Mutational analysis of a nanobody designed against a TetR/AcrR family regulator

The target was a putative TetR/AcrR family transcriptional regulator from Paenibacillaceae.

Target sequence: MSHYEYLDKSVVRTRLLLHAAILDLIDDRPYASVSVTDITKKAGVNRVTFYSYYSSKAELMEEIIEEKFNEYFSIVECIEPLKDIDQLMAGLEIYFRKSLHHISLNVKFYRILLSGALLEYKDQFEKRLHVCLKQILRKAEINGGKKSPVDLDFYIEWTIGGTIHIIHKWLASGMSTSQEQFMKQMLLISAVSSKLFGTSGDAFVT

Starting nanobody, numbered sequentially along the chain: EVQLVESGGGVVQPGGSLRLSCVASRIIKRGRSRAWYRQTPGNQRDWLATIYRSGYLKYADSVKGRFTVSRDNAKNTVYLQMNSLRPEDTALYYCRDFLNDYWGQGTLVTVSS

Backbone model:
């Protein structure tokens, strides 16, 4: 039995058709230009059925966002900053592996999200990443007994901005670099950056 | 601002049942998604279940058909029906408005013989 146990098969089927339809449409053209009629025609679902679940395309889109963010952030929220740098890096490898796998199973959604086509939701995604990463890095500083030589918010914003950009380009290329090789690059950068936290501040004082 | 209040926690014997409630303040639109989490001492909060606006339900494998989520939109309330309770279900149970990341204060469930 999966995480997605469902008691009413018609709700499952209808929502899947509507979710796929709106994502297909906004992959091709601006979200603002897509009507409920466009969505229902694409999904093969009548308008009465659409309105039995959602009062607007915004509510449909919100449900898609909530589901994908719930899946994504359940992966992030499992990471705890540990006293040991090696344990932190092992946790990051698990996080990157799981998050890139989740993204690779949801390419259309993340290509749309990370492009900025849904800017308010991209902003929400980034802000929540910021909160999660800040909690992790603050605990790493406390456990290591030293403060980072770089402002945490500055580092986090720089890191999220770069990561979002390179993941978006990776998806736009059709994932031309293998997931494993892409993850290795992210881990290498993270290994160097981790020296800003815990005991490694000396890397910037030569 | 959103306020979420959990209730219905208590002490129950193994094999017993409890129903938890999550009431949202008037600021939350009815039918908005809600999630249930639990936390044991020294651990992070574990996701248990989510109900979405459409009525779509997702459950964690750990609660395998023992827990059921339902909703009363008139009361802006989401329920967690917990059946066949086990000692390992002892935890502080939280309700969450997932998209805006608001949490309730939690309600304690203790399963002991």
């Amino acid at each position: 039995m999966s995480h997605y146990e469902y008691l009413d098969k018609s709700v499952v089927r209808t929502r899947l058709l509507l979710h796929a339809a709106i994502l297909d449409l906004i992959d091709d053209r601006p979200y603002a230009s897509v009507s409920v009629t466009d969505i229902t025609k694409k999904a093969g679902v009548n308008r009465v059925t659409f309105y039995s679940y959602y009062s607007s395309k915004a509510e449909l889109m919100e449900e898609i966002i909530e589901e994908k963010f719930n899946e994504y952030f359940s992966i992030v929220e499992c990471i705890e900053p540990l006293k040991d740098i090696d344990q932190l890096m092992a946790g990051l490898e698990i996080y990157f592996r799981k998050s890139l796998h989740h993204i690779s199973l949801n390419v259309k959604f993340y290509r749309i999200l990370l492009s900025g086509a849904l800017l308010e939701y991209k902003d929400q995604f980034e802000k929540r990443l910021h909160v999660c990463l800040k909690q992790i890095l603050r605990k790493a500083e406390i456990n290591g007994g030293k403060k980072s030589p770089v402002d945490l918010d500055f580092y986090i914003e720089w890191t999220i901005g770069g990561t979002i950009h390179i993941i978006h380009k990776w998806l736009a290329s059709g994932m031309s670099t293998s997931q494993e090789q892409f993850m290795k690059q992210m881990l290498l950068i993270s290994a160097v950056s981790s020296k800003l936290f815990g005991t490694s501040g000396d890397a910037f004082v030569t | 601002e959103v306020q979420l209040v959990e209730s219905g926690g208590g002490v129950v014997q193994p094999g017993g049942s409890l129903r938890l409630s999550c009431v949202a303040s008037r600021i939350i639109k009815r039918g908005r998604s809600r999630a249930w989490y639990r936390q044991t001492p020294g651990n992070q909060r574990d996701w248990l279940a989510t109900i979405y606006r459409s009525g779509y339900l997702k459950y964690a494998d750990s609660v395998k058909g023992r827990f059921t989520v339902s909703r009363d939109n008139a009361k802006n309330t989401v329920y967690l029906q917990m059946n066949s309770l086990r000692p390992e279900d002892t935890a502080l149970y939280y309700c969450r408005d997932f998209l805006n990341d608001y949490w309730g204060q939690g309600t304690l469930v203790t399963v002991s013989s």

All structures and outcomes here came from computed predictions of the interface, not from measurements.

The first variant combined G55->H, F98->Y and D101->S in the binder. G55 had no stable target contact, F98 lay against target F69, N70 and R128, and D101 sat near the like-charged target E77. The predicted interface was far worse than that of the starting design, which remained the reference. No reliable pose emerged, and the loss could not be assigned to one mutation.

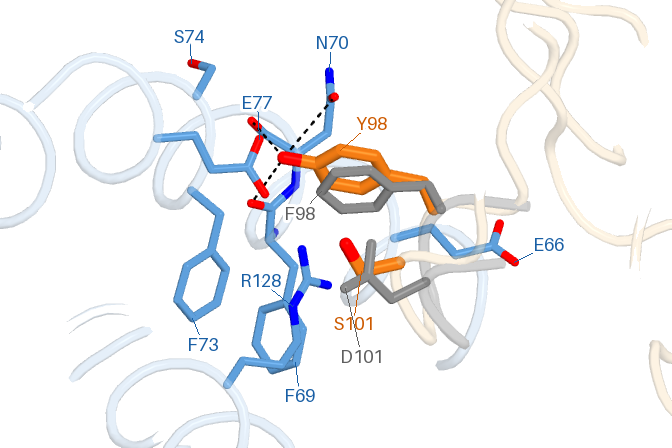
F98->Y and D101->S near target F69, N70, E77 and R128, with old side chains gray, new ones orange and target residues blue. Throughout, dashed lines are the polar contacts of just the one model drawn; the text follows the consensus of the predictions, so the two can differ.

Y52->K replaced a CDR2 ring that rested on target E63, E66 and E67 and hydrogen-bonded to target N70. The complex was predicted to be far less tight than the reference, and its pose was uncertain. Despite the acidic surroundings, a positive charge apparently could not substitute for the ring.

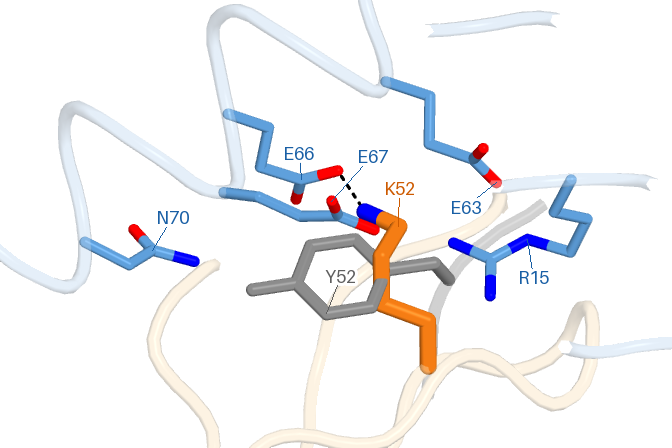
Y52->K beside target E63, E66, E67 and N70.

S54->V altered a CDR2 serine that touched target Y54 and hydrogen-bonded to target E63 through both side chain and backbone. Set against the reference, predicted binding was far inferior. The variant could not be placed reliably, perhaps because valine lacks the hydroxyl and adds bulk.

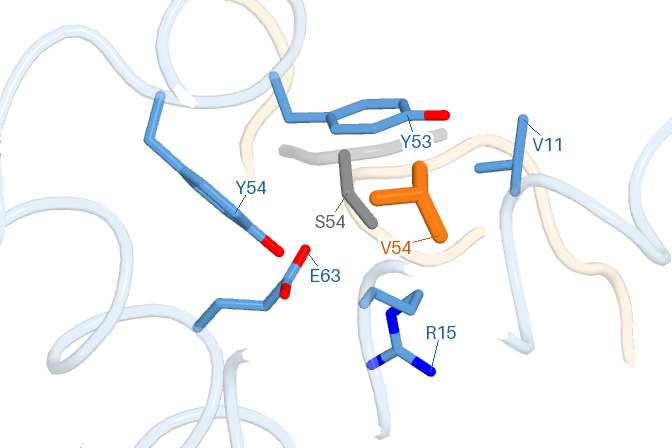
S54->V beside target Y53, Y54 and E63.

R53->Y removed a CDR2 arginine that lay against target Y54 and E59, forming a salt bridge with the latter. The mutation improved predicted binding, and the variant became the reference. The tyrosine kept both neighbors and added packing and a hydrogen bond with target E62, while binder F98 gained contact with target E66. These gains probably outweighed the lost salt bridge.

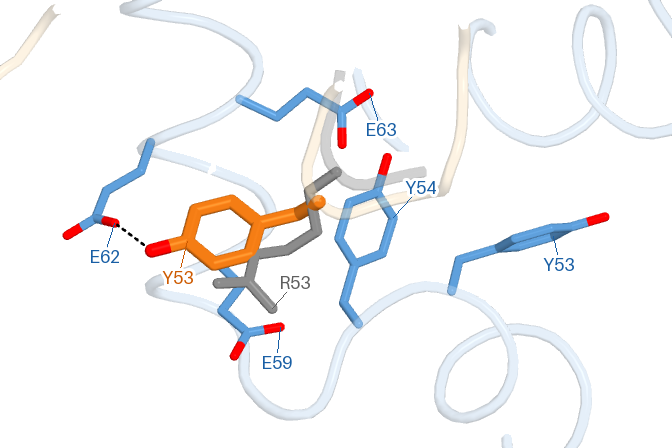
R53->Y beside target Y54, E59 and E62.

F98->D replaced the CDR3 residue that packed against target E66, F69, N70 and R128 and made a backbone hydrogen bond to R128. The predicted advantage lay heavily with the reference. The pose shifted, and the aspartate retained only target N70, to which it hydrogen-bonded. A short acid probably could not cover the same surface.

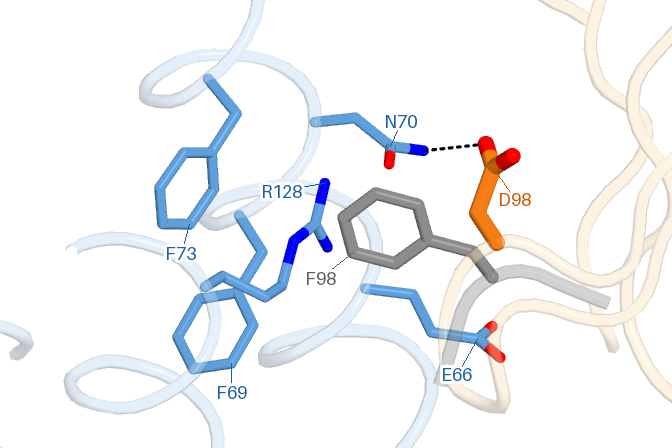
F98->D beside target E66, F69, N70 and R128.

N100->R changed a CDR3 residue that only grazed target R128. With this mutation the modelled interaction was strengthened, and it was carried forward with R53->Y. In a shifted pose, R100 formed a salt bridge with target E62, binder R32 switched from target E62 to E59, and binder Y53 gained contact with target E63. Pairing both E59 and E62 with arginines plausibly explained the gain.

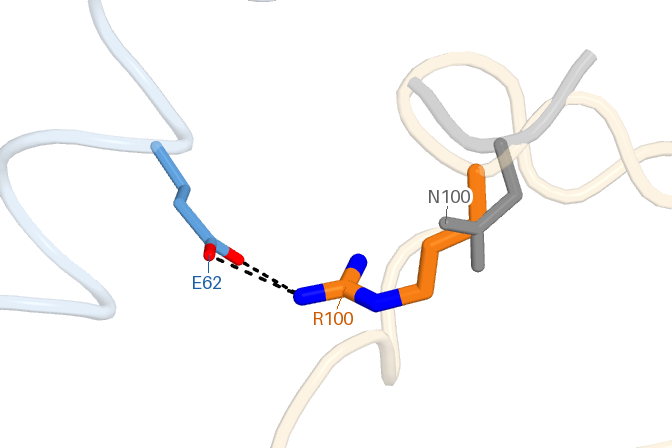
N100->R beside target E62.

I28->T, R34->I and Y53->K were made together. I28 and R34, in CDR1, had no persistent target contacts, whereas binder Y53 lay against target Y54, E59, E62 and E63 and hydrogen-bonded to the last two. The computed interface was far poorer than that of the reference, with no dependable pose. Loss of the ring was a plausible cause, but it was not isolated.

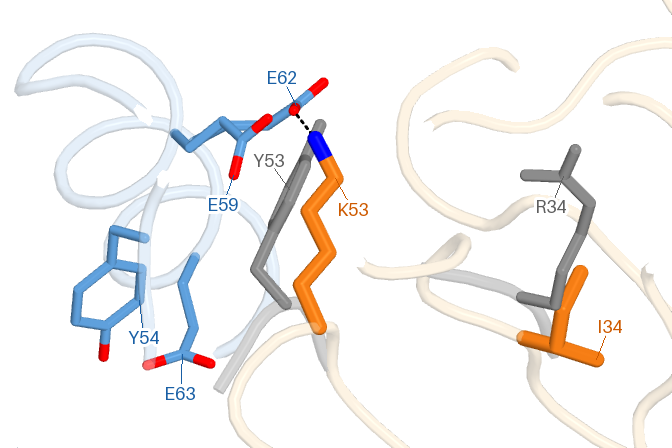
Y53->K and R34->I with target Y54, E59, E62 and E63.

Another variant combined R34->I and Y53->K with I51->V, at a CDR2 position that also lacked stable target contact. This complex was expected to be much weaker than the reference, and its pose was unresolved. Because both triple variants shared R34->I and Y53->K, the effects of those mutations could not be separated.

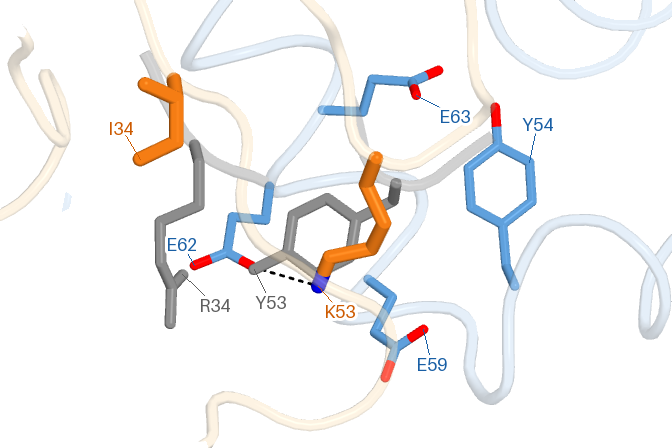
Y53->K and R34->I with target Y54, E59, E62 and E63.

F98->D was then tested with R100 present, again removing the ring from target E66, F69, N70 and R128. Compared with the reference, its modelled binding was far inferior. The aspartate hydrogen-bonded to target N70 but lay against target E66, so charge repulsion may have compounded the lost packing.

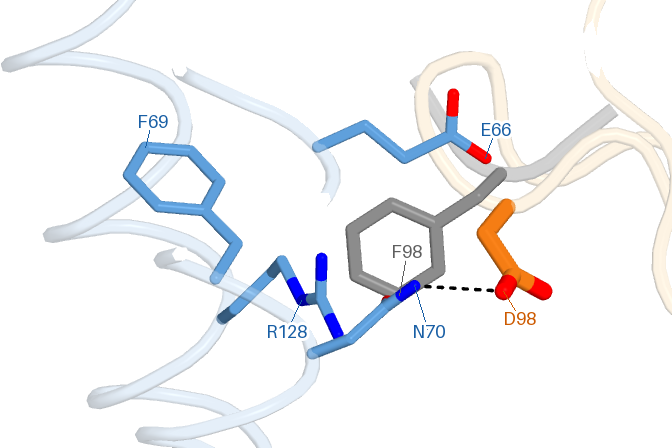
F98->D among target E66, F69, N70 and R128.

L99->I altered a CDR3 leucine that touched target E62, I65 and E66 and made a backbone hydrogen bond to target Q124. It produced no appreciable shift in predicted binding, and the leucine was retained. Isoleucine kept the same packing partners while the backbone bond moved to target R128, suggesting an even exchange.

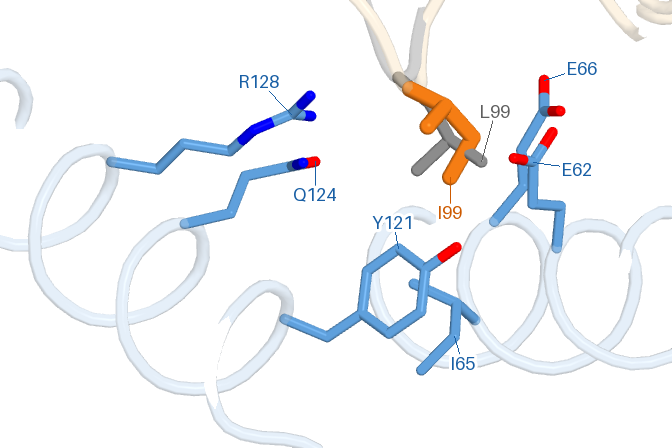
L99->I beside target E62, I65, E66, Q124 and R128.

F98->E put a longer acid in place of the ring lying on target E66, F69, N70 and R128. The prediction strongly favored the reference. Glutamate kept the backbone bond to target R128 and added a salt bridge with it, but the ring's packing was gone. The pose also shifted, bringing binder D97 near target E66 and breaking the bond between binder Y52 and target N70. The new charge pair apparently could not compensate.

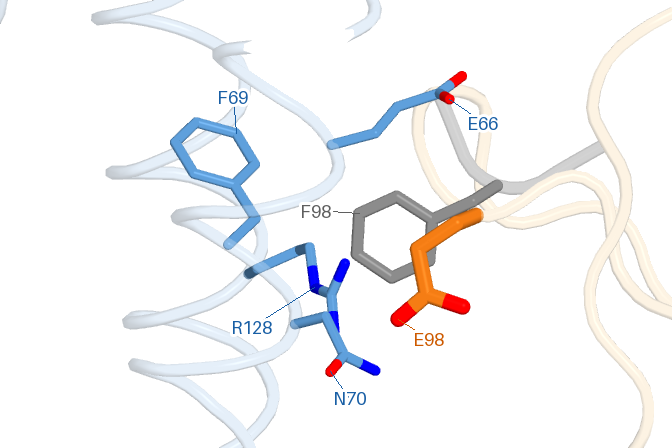
F98->E beside target E66, F69, N70 and R128.

Y56->Q replaced a CDR2 tyrosine that rested on the helical target residues V12 and R15. Once it was made, the predicted interaction was severely undermined, and no reliable pose remained. Glutamine probably lacked the broad face needed to cover the valine and the arginine's aliphatic stem.

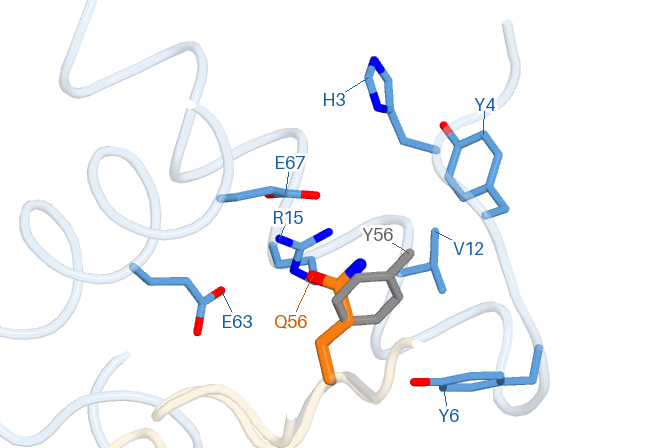
Y56->Q, overlaid on the reference pose, beside target V12 and R15.

S54->I changed the serine that now touched target Y53 and Y54 and still hydrogen-bonded to target E63. The predicted interface was far worse than that of the reference, and the binder could not be confidently positioned. As with valine, a branched, nonpolar side chain seemed ill suited to this polar site.

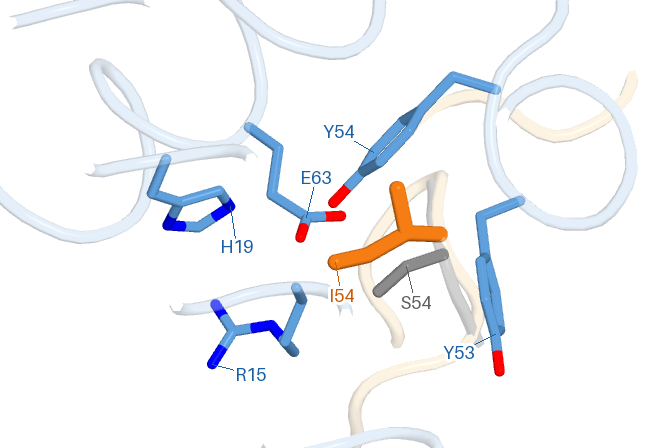
S54->I, overlaid on the reference pose, beside target Y53, Y54 and E63.

R32->H, L57->I and F98->L were introduced together. R32 formed a salt bridge with target E59, L57 had no lasting contact, and F98 covered target E66, F69, N70 and R128. The complex was predicted to be far less tight than the reference and had no settled pose. Losing the salt bridge, the ring or both could have been responsible.

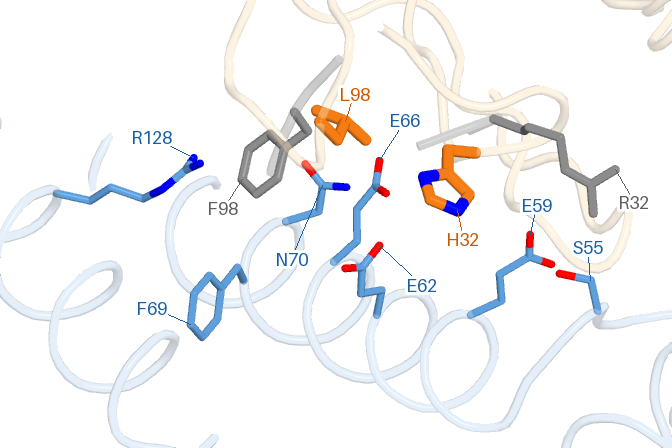
F98->L and R32->H, overlaid on the reference pose, with target E59, E66, F69, N70 and R128.

The next variant carried I28->T, K29->Y and Y53->H. I28 had no stable contact, K29 only brushed target S55 and E59, and binder Y53 lay against target Y54, E59, E62 and E63. Set against the reference, predicted binding was superior, and all three mutations were carried forward. H53 lost contact with target E59 but kept the other packing and both hydrogen bonds, while binder L99 gained a backbone bond to target R128. Neither T28 nor Y29 steadily touched the target. The contacts did not clearly explain the gain, and no single mutation could be credited.

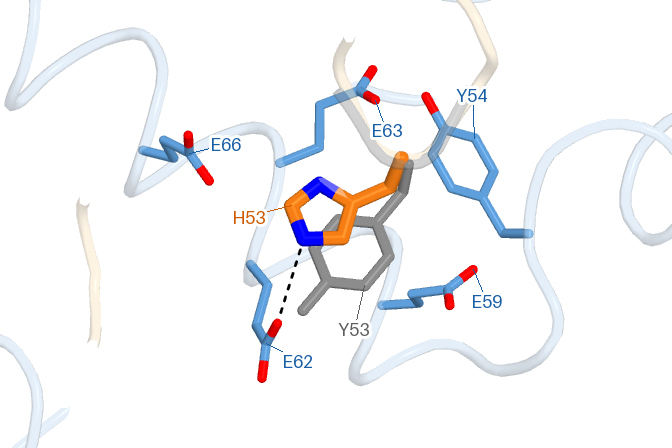
Y53->H beside target Y54, E59, E62 and E63.

L99->I was repeated on this reference, where the leucine touched target E62 and E66 and made a backbone bond to target R128. Introducing it brought a decline in predicted binding. Isoleucine added contact with target I65 but made no backbone bond, which may explain why a previously neutral exchange was now unfavorable.

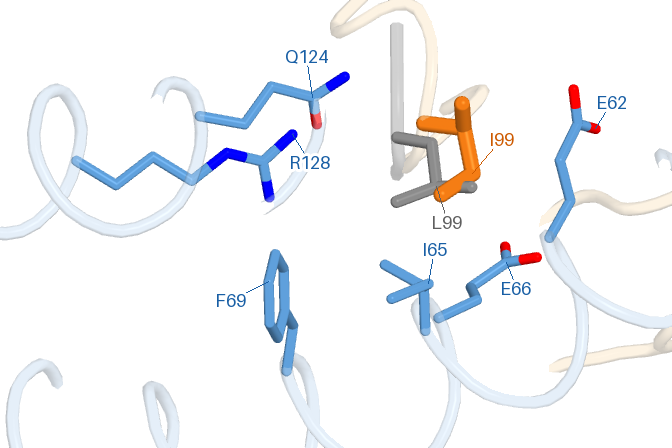
L99->I beside target E62, I65, E66 and R128.

R32->Y replaced the CDR1 arginine that paired with target E59 and hydrogen-bonded to the backbone of target Y53. In predicted binding, the advantage went to the reference. The tyrosine only grazed target E62, and a new contact between binder Y56 and target L7 apparently did not offset the lost polar interactions.

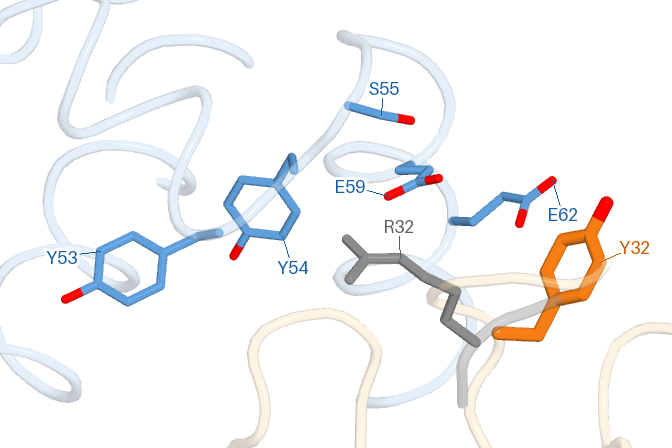
R32->Y beside target Y53, E59 and E62.

The best design carried I28->T, K29->Y, R53->H and N100->R. It had a confidently modelled interface and was predicted to bind far better than the starting nanobody.

Final sequence: EVQLVESGGGVVQPGGSLRLSCVASRITYRGRSRAWYRQTPGNQRDWLATIYHSGYLKYADSVKGRFTVSRDNAKNTVYLQMNSLRPEDTALYYCRDFLRDYWGQGTLVTVSS

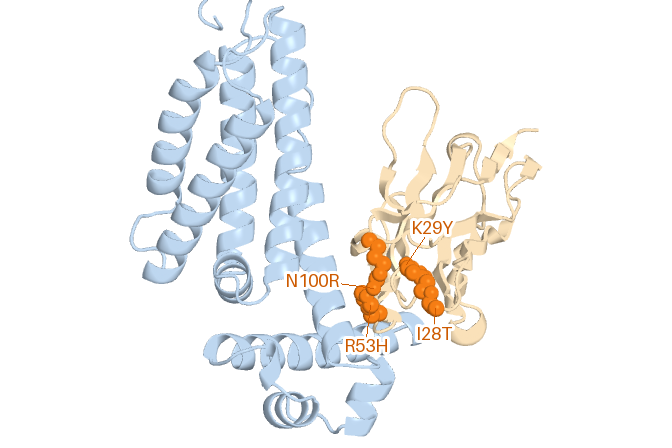
The final complex, with the target pale blue, the binder pale orange and side chains that differ from the start as orange spheres.

Overall, the predictions favored a binder that met the target's acidic helix with rings, hydrogen bonds and well-placed arginines. In CDR2, they favored Y52 across target E63, E66 and E67, a hydrogen-bonding ring (histidine or tyrosine) at position 53 beside target E62, the small, polar S54 at target E63, and Y56 over target V12 and R15. In CDR3, they favored F98 against target E66, F69, N70 and R128, with leucine at position 99 matching or outperforming isoleucine. Binder R32 and R100 supplied salt bridges to target E59 and E62, respectively.

The predictions argued against acids at binder position 98, branched nonpolar residues at 54, glutamine at 56 and tyrosine at 32. Positive charge alone was not enough: lysine was strongly disfavored at 52, as were both variants with lysine at 53, although those also carried other mutations.